Biochemist: What surface does the binder cover on this target, the acyl-coenzyme A thioesterase THEM4 from Lachnospiraceae?

The target sequence is MTEKVQFKHCFVCGPENPIGLHVPIEEGDKKAWCRWTAGEDFAGYTNVLHGGIMASIMDDLMAHATYSLGIEVVTAHLEMDYKSPAYIGDELDCEAHVTDVGKGRSMRLEGTIYCGDRLVVQARSVMVIVAHFGEDKK

The starting minibinder is GREALKQVIKDAFEEYAKQNYNEEEQEAAQEVWEEDGDFISEEFMERALAAESEEELQAVVNEAVNTLAFMVGVLMREKALRQ

Predicted starting complex, target first:
């Protein structure tokens, strides 16, 4: 087993980042998800969750969705469509999954954020492979 | 159509490379297009097809070119680290 890259200081999921969100991200085959409650420290306007916080959560989920493939990625393109506001105290259900893998270094992903039945975010991305975890990708 | 729009993106990326890259970077740009050009173009295709003005289309093409240019940067860094 070759050395795996650890992201202990990630702003979103890193357990050692003292100012991080500490989102508990779960991973499956080419997908990732989390449930996260919007804390007041992450407000933009009064009582409204900052849209940039949701973008950071989505970006990190999209990277985590690729980890089952044994790869490390960087974001080359991210589109966030904000369908409705999220408010402080909202419990957000967030997910991302790989939709297509290119023959080169690029991958396409999609993701959503819901609060209950309310669609808050619809997102798409291009991720680029920069490293492989372990010995090779299987 | 889709093929015409892919060619627009390719032409725009080639022009960007001629204006902004040295010889080694232009070689990397050719590699990026060969390996990822179609795949990246497809990401932007629905927005390009939906464009209702030349300015709207140009904005989408610029985003596609920026994504391809980002990938050139990734490739160039990888090459530098391997020496």
């Amino acid at each position: 087993m070759t050395e795996k890259v650890q992201f202990k200081h990630c702003f979103v999921c890193g357990p050692e980042n003292p100012i991080g969100l500490h989102v508990p991200i779960e991973e499956g085959d080419k997908k990732a998800w989390c449930r996260w409650t919007a804390g007041e420290d992450f407000a933009g306007y009064t009582n409204v969750l900052h849209g940039g916080i949701m973008a950071s959560i989505m970006d990190d989920l999209m990277a985590h969705a690729t980890y089952s493939l044994g790869i490390e990625v960087v974001t080359a393109h991210l589109e966030m469509d904000y369908k409705s506001p999220a408010y402080i105290g909202d419990e957000l259900d967030c997910e991302a999954h790989v939709t297509d893998v290119g023959k080169g270094r690029s991958m396409r992903l999609e993701g959503t954020i819901y609060c209950g039945d309310r669609l808050v975010v619809q997102a798409r991305s291009v991720m680029v492979i920069v490293a492989h975890f372990g010995e090779d990708k299987k | 159509g889709r093929e015409a729009l892919k060619q627009v993106i390719k032409d725009a990326f080639e022009e960007y490379a001629k204006q902004n890259y040295n010889e080694e970077e232009q070689e990397a740009a050719q590699e990026v297009w060969e390996e990822d050009g179609d795949f990246i173009s497809e990401e932007f295709m629905e927005r390009a097809l939906a464009a209702e003005s030349e300015e709207e289309l140009q904005a989408v093409v610029n985003e596609a070119v920026n994504t391809l240019a980002f990938m050139v940067g990734v490739l160039m860094r990888e090459k530098a680290l391997r020496q």

Structural biologist: Its second and third helices lie across several target strands and the loop from Gly102 to Arg105. That surface mixes valines with charged side chains. All structures here are modelled, and every binding outcome is a prediction drawn from them, not a measurement.

Biochemist: Take asparagine in place of the binder's Arg47, which forms a salt bridge with target Glu79. Does this variant outperform the starting design, our baseline?

Structural biologist: No, they are predicted to perform alike, so the baseline stands. Asparagine only grazes target Glu79 and Arg124, suggesting the bridge adds little.

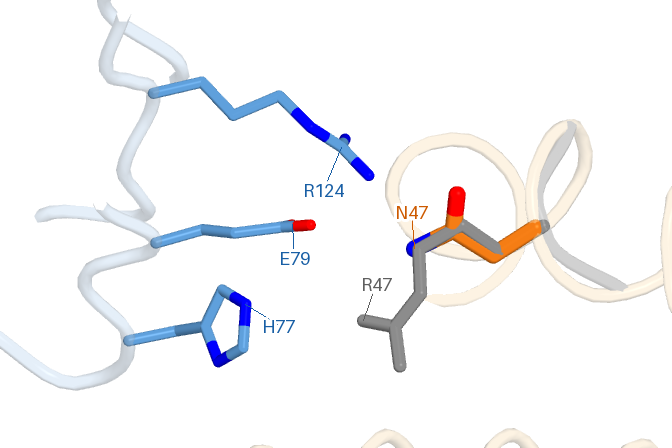
Asparagine (orange) in place of Arg47 (gray), with target His77, Glu79 and Arg124 (blue). These views use one predicted model apiece and draw its polar contacts as dashes; the text counts only contacts that most of the models share.

Biochemist: Binder Glu43 forms salt bridges with target Arg108 and Arg124 and rests on Val126, near the like-charged Glu79. Would leucine in its place make the binder better?

Structural biologist: Probably not; it looks worse, and no reliable binding pose emerges. Leucine may give up the salt bridges without covering enough surface to compensate.

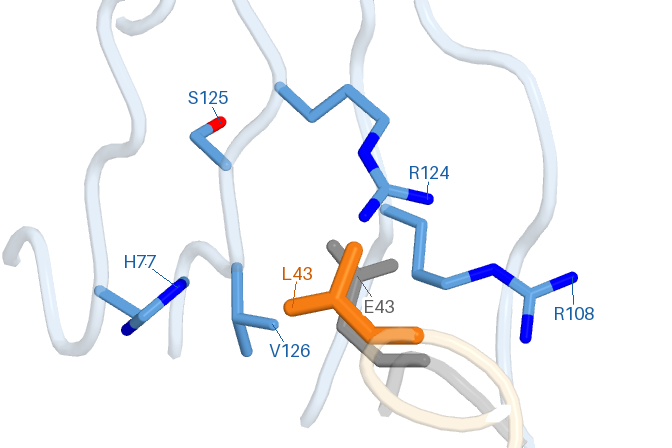
Leucine in place of Glu43, with target Arg108, Arg124 and Val126.

Biochemist: Binder Phe39 lies against target Asp100 to Gly102 and Ser106 to Arg108. Is binding preserved with leucine in place of Phe39?

Structural biologist: Preserved and greatly improved, by prediction, so this becomes the baseline. Leucine keeps most of that packing, losing Gly102 and a backbone hydrogen bond to Arg108. Binder Asp36, Glu42 and Arg47 gain packing on target Ser106, Arg108 and Glu79, respectively. The smaller side chain perhaps lets the helix settle more snugly.

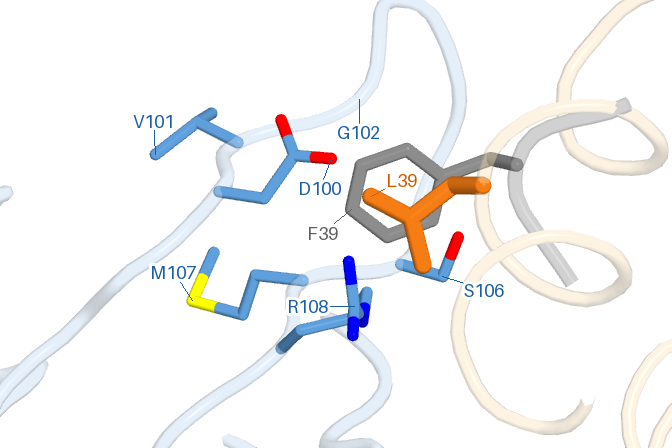
Leucine in place of Phe39, with target Asp100, Val101, Ser106, Met107 and Arg108.

Biochemist: Binder Phe70 covers target Val74, Thr75, Ala76 and Val128. Does glutamate in its place sacrifice binding strength?

Structural biologist: Yes, predicted strength falls, and phenylalanine stays. Glutamate reaches only Ala76. A charge that favors water is probably a poor substitute for a ring on this largely nonpolar patch.

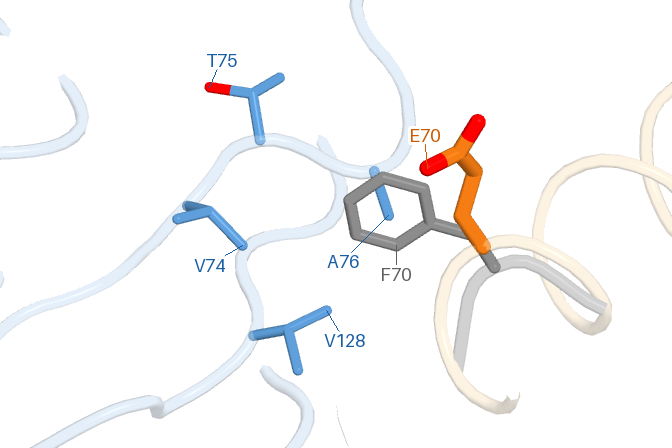
Glutamate in place of Phe70, with target Val74, Thr75, Ala76 and Val128.

Biochemist: Now arginine in place of Glu42, which leans on target Arg108, plus leucine in place of Glu43, the partner of target Arg108 and Arg124. Does this variant outperform the baseline?

Structural biologist: No, it is predicted to underperform badly and is dropped. Binder Arg42 pairs with target Asp100 but brings positive charge near Arg108, while Leu43 packs on target His77, Arg108, Arg124 and Val126 without salt bridges. Removing both acids beside those arginines is plausibly costly, though the blame can't be apportioned.

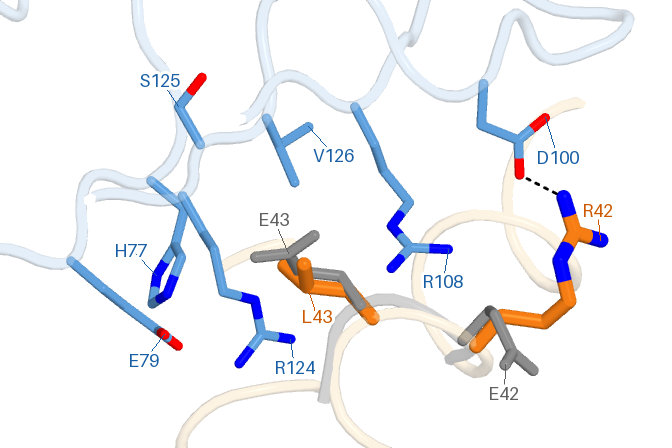
Arginine in place of Glu42 and leucine in place of Glu43, with target Asp100, Arg108 and Arg124.

Biochemist: Would phenylalanine in place of Leu81, which has no lasting target contact, make the binder better?

Structural biologist: Probably not; it looks unchanged, and leucine stays. The ring finds no steady partner on the target either.

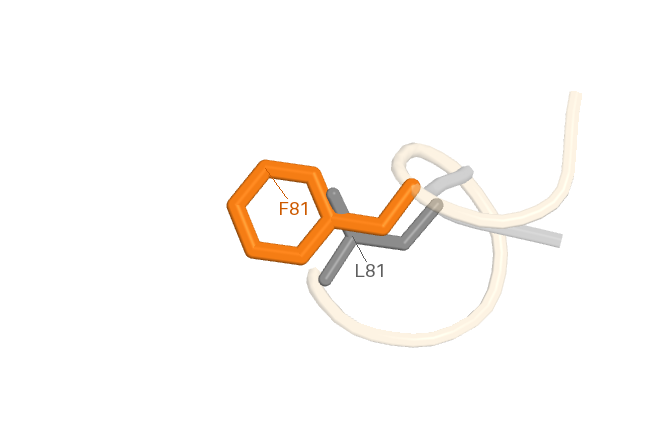
Phenylalanine in place of Leu81, with no target residue close enough to show.

Biochemist: In this baseline, binder Ile40 just brushes target Ser106. Is binding preserved with tyrosine in place of Ile40?

Structural biologist: No, it's predicted to be reduced, so isoleucine stays. Tyrosine hydrogen-bonds to Ser106 and packs on it and target Val126. But binder Asp36 picks up bonds to the target loop, Glu35 loses its backbone bond there, and Glu42 and Arg47 lose their packing. The bulky ring may be nudging the helix out of position.

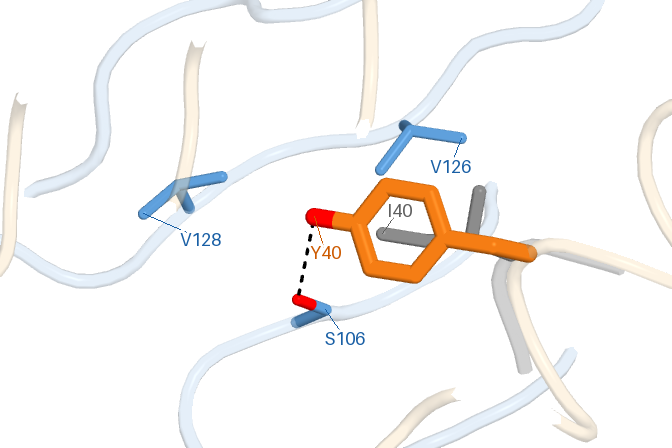
Tyrosine in place of Ile40, with target Ser106, Val126 and Val128.

Biochemist: Binder Thr67 touches target Val126, and Glu78 forms a salt bridge with target Arg105. Does valine in place of Thr67, with leucine in place of Glu78, sacrifice binding strength?

Structural biologist: No, predicted strength improves, and both mutations enter the baseline. Val67 packs on target His77, and Leu78 lies against Arg105. Nonpolar groups are cheaper to bury, which may explain the gain, but neither mutation is tried alone.

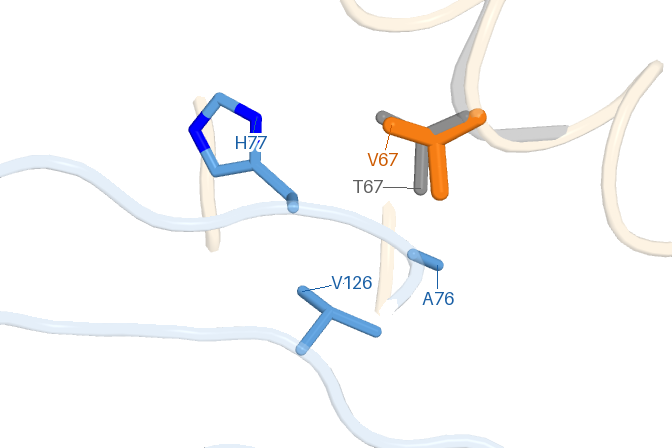
Valine in place of Thr67, with target Ala76, His77 and Val126.

Biochemist: Binder Glu35 makes a backbone-to-backbone hydrogen bond with target Gly104. Does aspartate in its place outperform the baseline?

Structural biologist: No, they are predicted to perform alike, and glutamate stays. The bond survives, presumably because it needs no side-chain atoms.

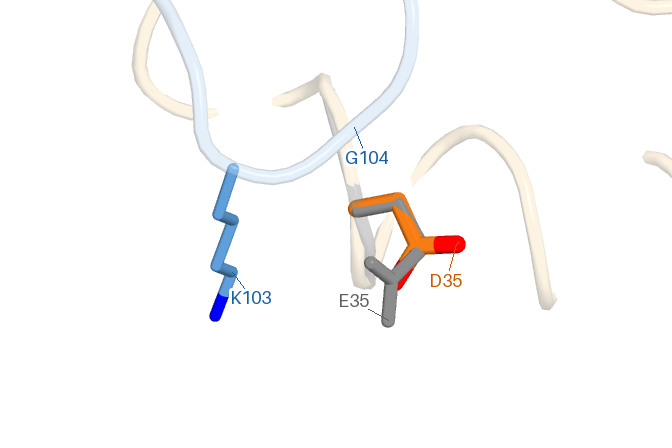
Aspartate in place of Glu35, with target Lys103 and Gly104.

Biochemist: Would phenylalanine in place of Glu43, still paired with target Arg108 and Arg124 and close to Glu79, make the binder better?

Structural biologist: Probably, yes, and this is the new baseline. The ring spreads across target His77, Glu79, Arg108, Arg124, Ser125 and Val126, keeping the backbone hydrogen bond to Arg124, and binder Phe70 regains contact with target Val128. Leucine also removes the like charge near Glu79, so that relief seems insufficient alone. A broad aromatic face, well suited to arginine and histidine neighbors, likely repays the lost salt bridges.

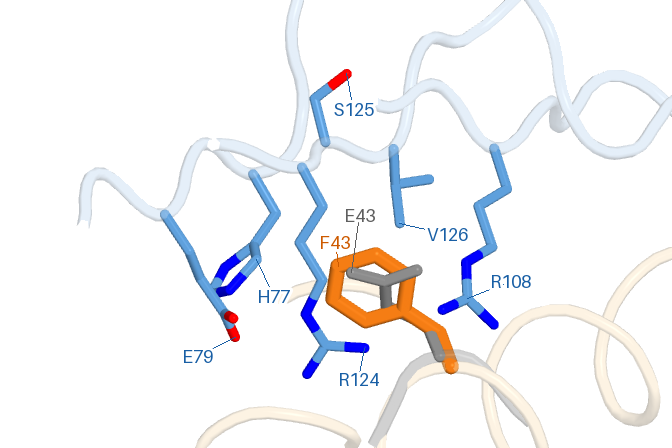
Phenylalanine in place of Glu43, with target His77, Glu79, Arg108, Arg124, Ser125 and Val126.

Biochemist: Binder Glu34 has a backbone hydrogen bond to target Lys103. Is binding preserved with arginine in place of Glu34?

Structural biologist: Yes, essentially preserved in the prediction, leaving the baseline as it is. Arginine hardly reaches Lys103, so neither that bond nor the charge seems important.

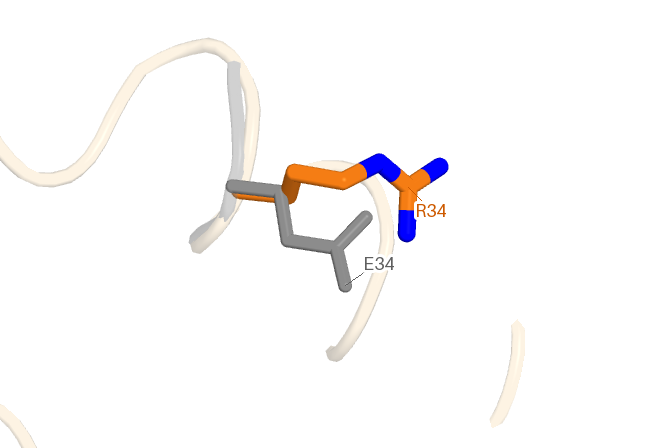
Arginine in place of Glu34, with no target residue close enough to show.

Biochemist: On this baseline, does aspartate in place of Glu35, backbone-bonded to target Gly104, sacrifice binding strength?

Structural biologist: No, predicted strength is preserved, and glutamate stays. The same bond forms with the shorter side chain.

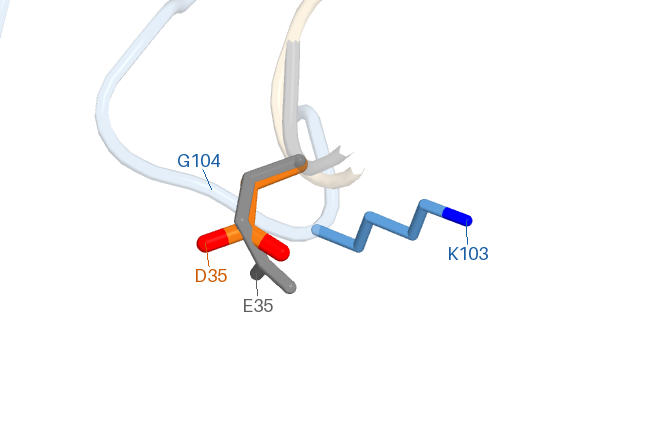
Aspartate in place of Glu35, beside target Lys103 and Gly104.

Biochemist: Pair that mutation beside target Gly104 with arginine in place of the binder's Lys79, which lacks steady target contact. Does the variant outperform the baseline?

Structural biologist: No, the predictions are alike, and neither is kept. Asp35 holds the backbone bond, and Arg79 remains unengaged.

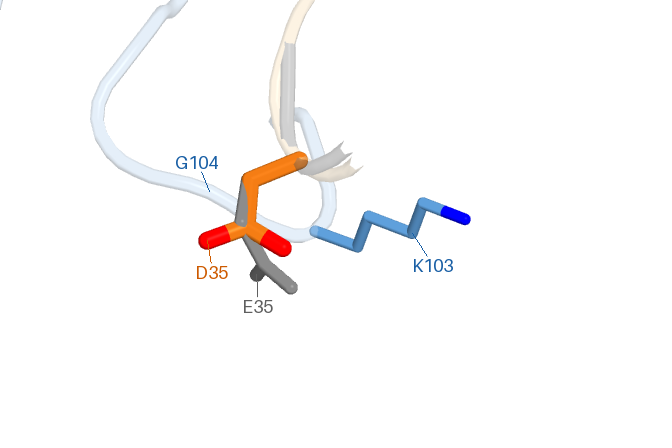
Aspartate in place of Glu35, near target Lys103 and Gly104.

Biochemist: Binder Leu39 now touches target Asp100, Ser106 and Met107, and Phe43 covers the patch around target Arg124. Would asparagine in place of Leu39, plus tyrosine in place of Phe43, make the binder better?

Structural biologist: Probably not; it looks unchanged, so the baseline holds. Asn39 packs on target Gly102 and Arg108 and hydrogen-bonds to Ser106 and Arg108. Tyr43 keeps most of the ring's packing and hydrogen-bonds to target Glu79. These bonds may offset the cost of burying polar groups, though one mutation could be masking the other.

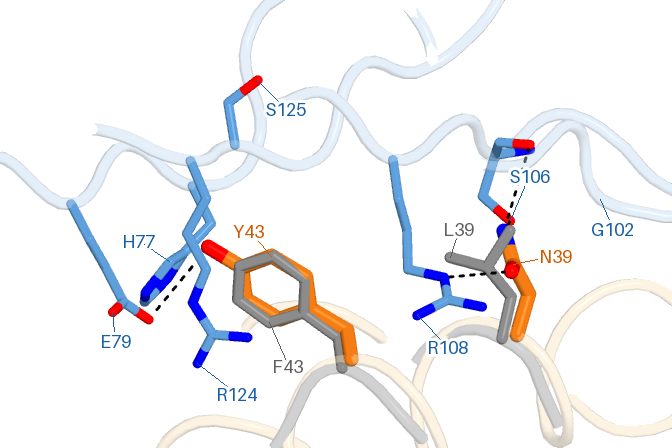
Asparagine in place of Leu39 and tyrosine in place of Phe43, with target Glu79, Ser106, Arg108 and Arg124.

Biochemist: Phe13, in the binder's first helix, has no steady target contact. Is binding preserved with leucine in its place?

Structural biologist: Yes, essentially preserved by prediction, but not adopted. Leucine makes no lasting contact either.

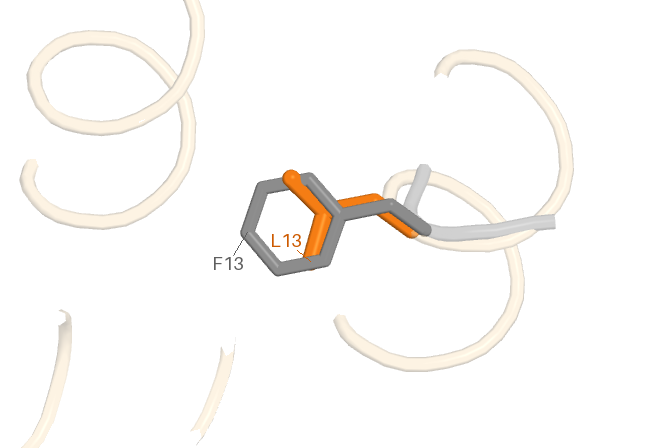
Leucine in place of Phe13, with no target residue close enough to show.

Biochemist: Does aspartate in place of Glu34, with its backbone bond to target Lys103, sacrifice binding strength?

Structural biologist: No, strength is expected to hold, and glutamate stays. Aspartate only skims Lys103, again suggesting a dispensable contact.

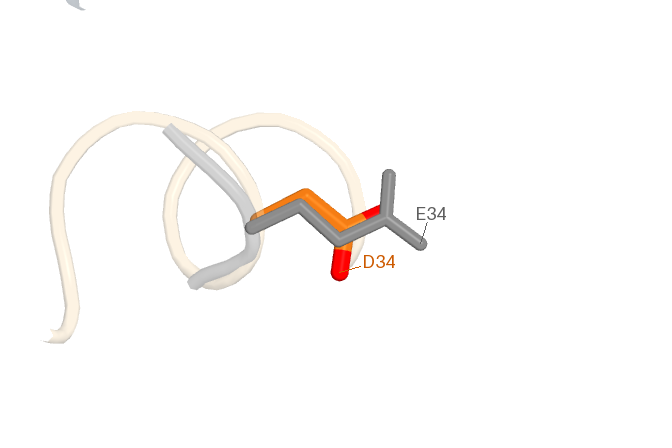
Aspartate in place of Glu34, with no target residue close enough to show.

Biochemist: Consider alanine in place of Leu5, without steady target contact, plus aspartate in place of Glu35, bonded to target Gly104. Does this variant outperform the baseline?

Structural biologist: No, they are predicted to perform alike, and neither is kept. Ala5 stays uninvolved, and the backbone bond persists.

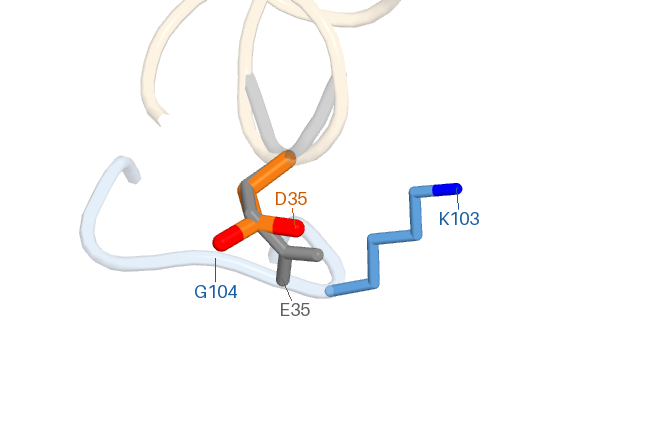
Aspartate in place of Glu35, next to target Lys103 and Gly104.

Biochemist: Would aspartates in place of both Glu34 and Glu35, whose backbones bond to target Lys103 and Gly104, make the binder better?

Structural biologist: Probably not; it looks unchanged, so both glutamates stay. Both bonds remain, and Asp35 adds packing on Gly104 to no apparent benefit.

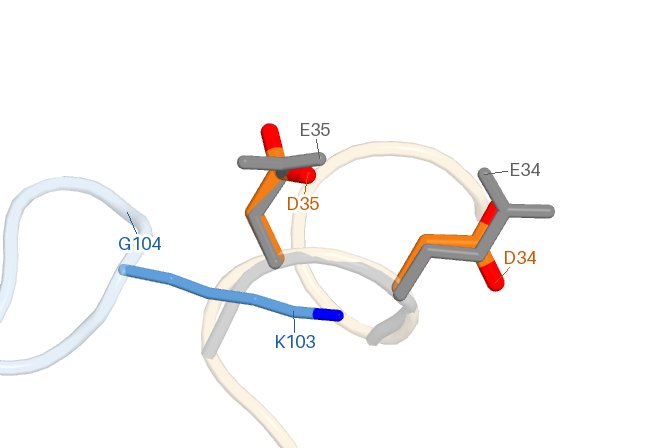
Aspartates in place of Glu34 and Glu35, with target Lys103 and Gly104.

Biochemist: Binder Phe43 spans the patch around target Arg124, and Phe70 covers target Val74 to Ala76 and Val128. Is binding preserved with serine in place of Phe43 and tyrosine in place of Phe70?

Structural biologist: No, predicted binding is sharply reduced, and both are rejected. Ser43 retains only target Arg108, with a hydrogen bond, and Tyr70 only target Val74 and Ala76. Binder Ile40 also loses target Val126. Removing the ring at 43 probably uncovers much of the site, but either mutation could contribute.

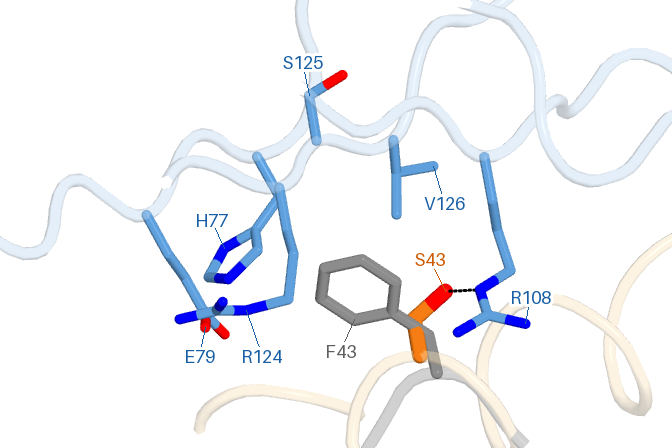
Serine in place of Phe43, with target His77, Glu79, Arg108, Arg124 and Val126.

Biochemist: Which design comes out best overall?

Structural biologist: The one carrying Leu39, Phe43, Val67 and Leu78. It has a confidently modelled interface and is predicted to bind far better than the start.

Its sequence is GREALKQVIKDAFEEYAKQNYNEEEQEAAQEVWEEDGDLISEFFMERALAAESEEELQAVVNEAVNVLAFMVGVLMRLKALRQ

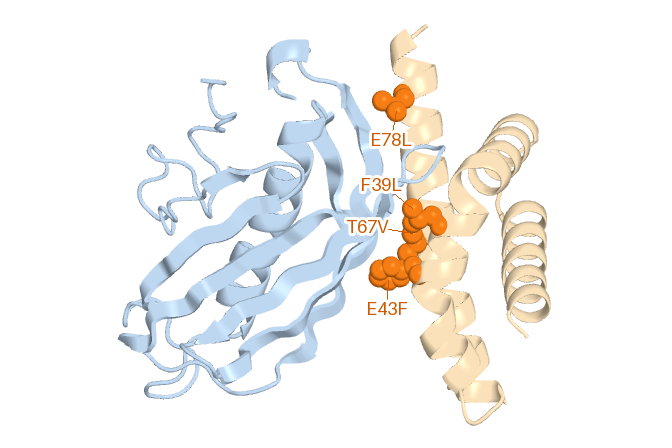
The final complex, with the target pale blue, the binder pale orange and the side chains that differ from the start as orange spheres.

Biochemist: What does this target want from a binder?

Structural biologist: The predictions favor close packing from both contacting helices. On the second, they favor leucine over phenylalanine at binder position 39, against target Asp100, Ser106 and Met107, and an aromatic ring at 43, among target His77, Arg108, Arg124 and Val126. Asparagine at 39 with tyrosine at 43 does about as well. Binder Asp36 hydrogen-bonds to the target's Arg105 backbone and Ser106, though it is never varied.

On the third helix, they favor phenylalanine at 70, over target Val74 to Ala76 and Val128, and the nonpolar pair Val67 and Leu78, against target His77 and Arg105. Binder Met71 and Val74, also untested, help cover target Val128.

They disfavor tyrosine at binder position 40, glutamate at 70, leucine at 43 with or without arginine at 42, and serine at 43 combined with tyrosine at 70. The mutations tried at 34, 35 and 47, or away from the interface, make little predicted difference. Here an extra hydrogen bond or salt bridge is no guarantee of a gain, and fit appears to matter more.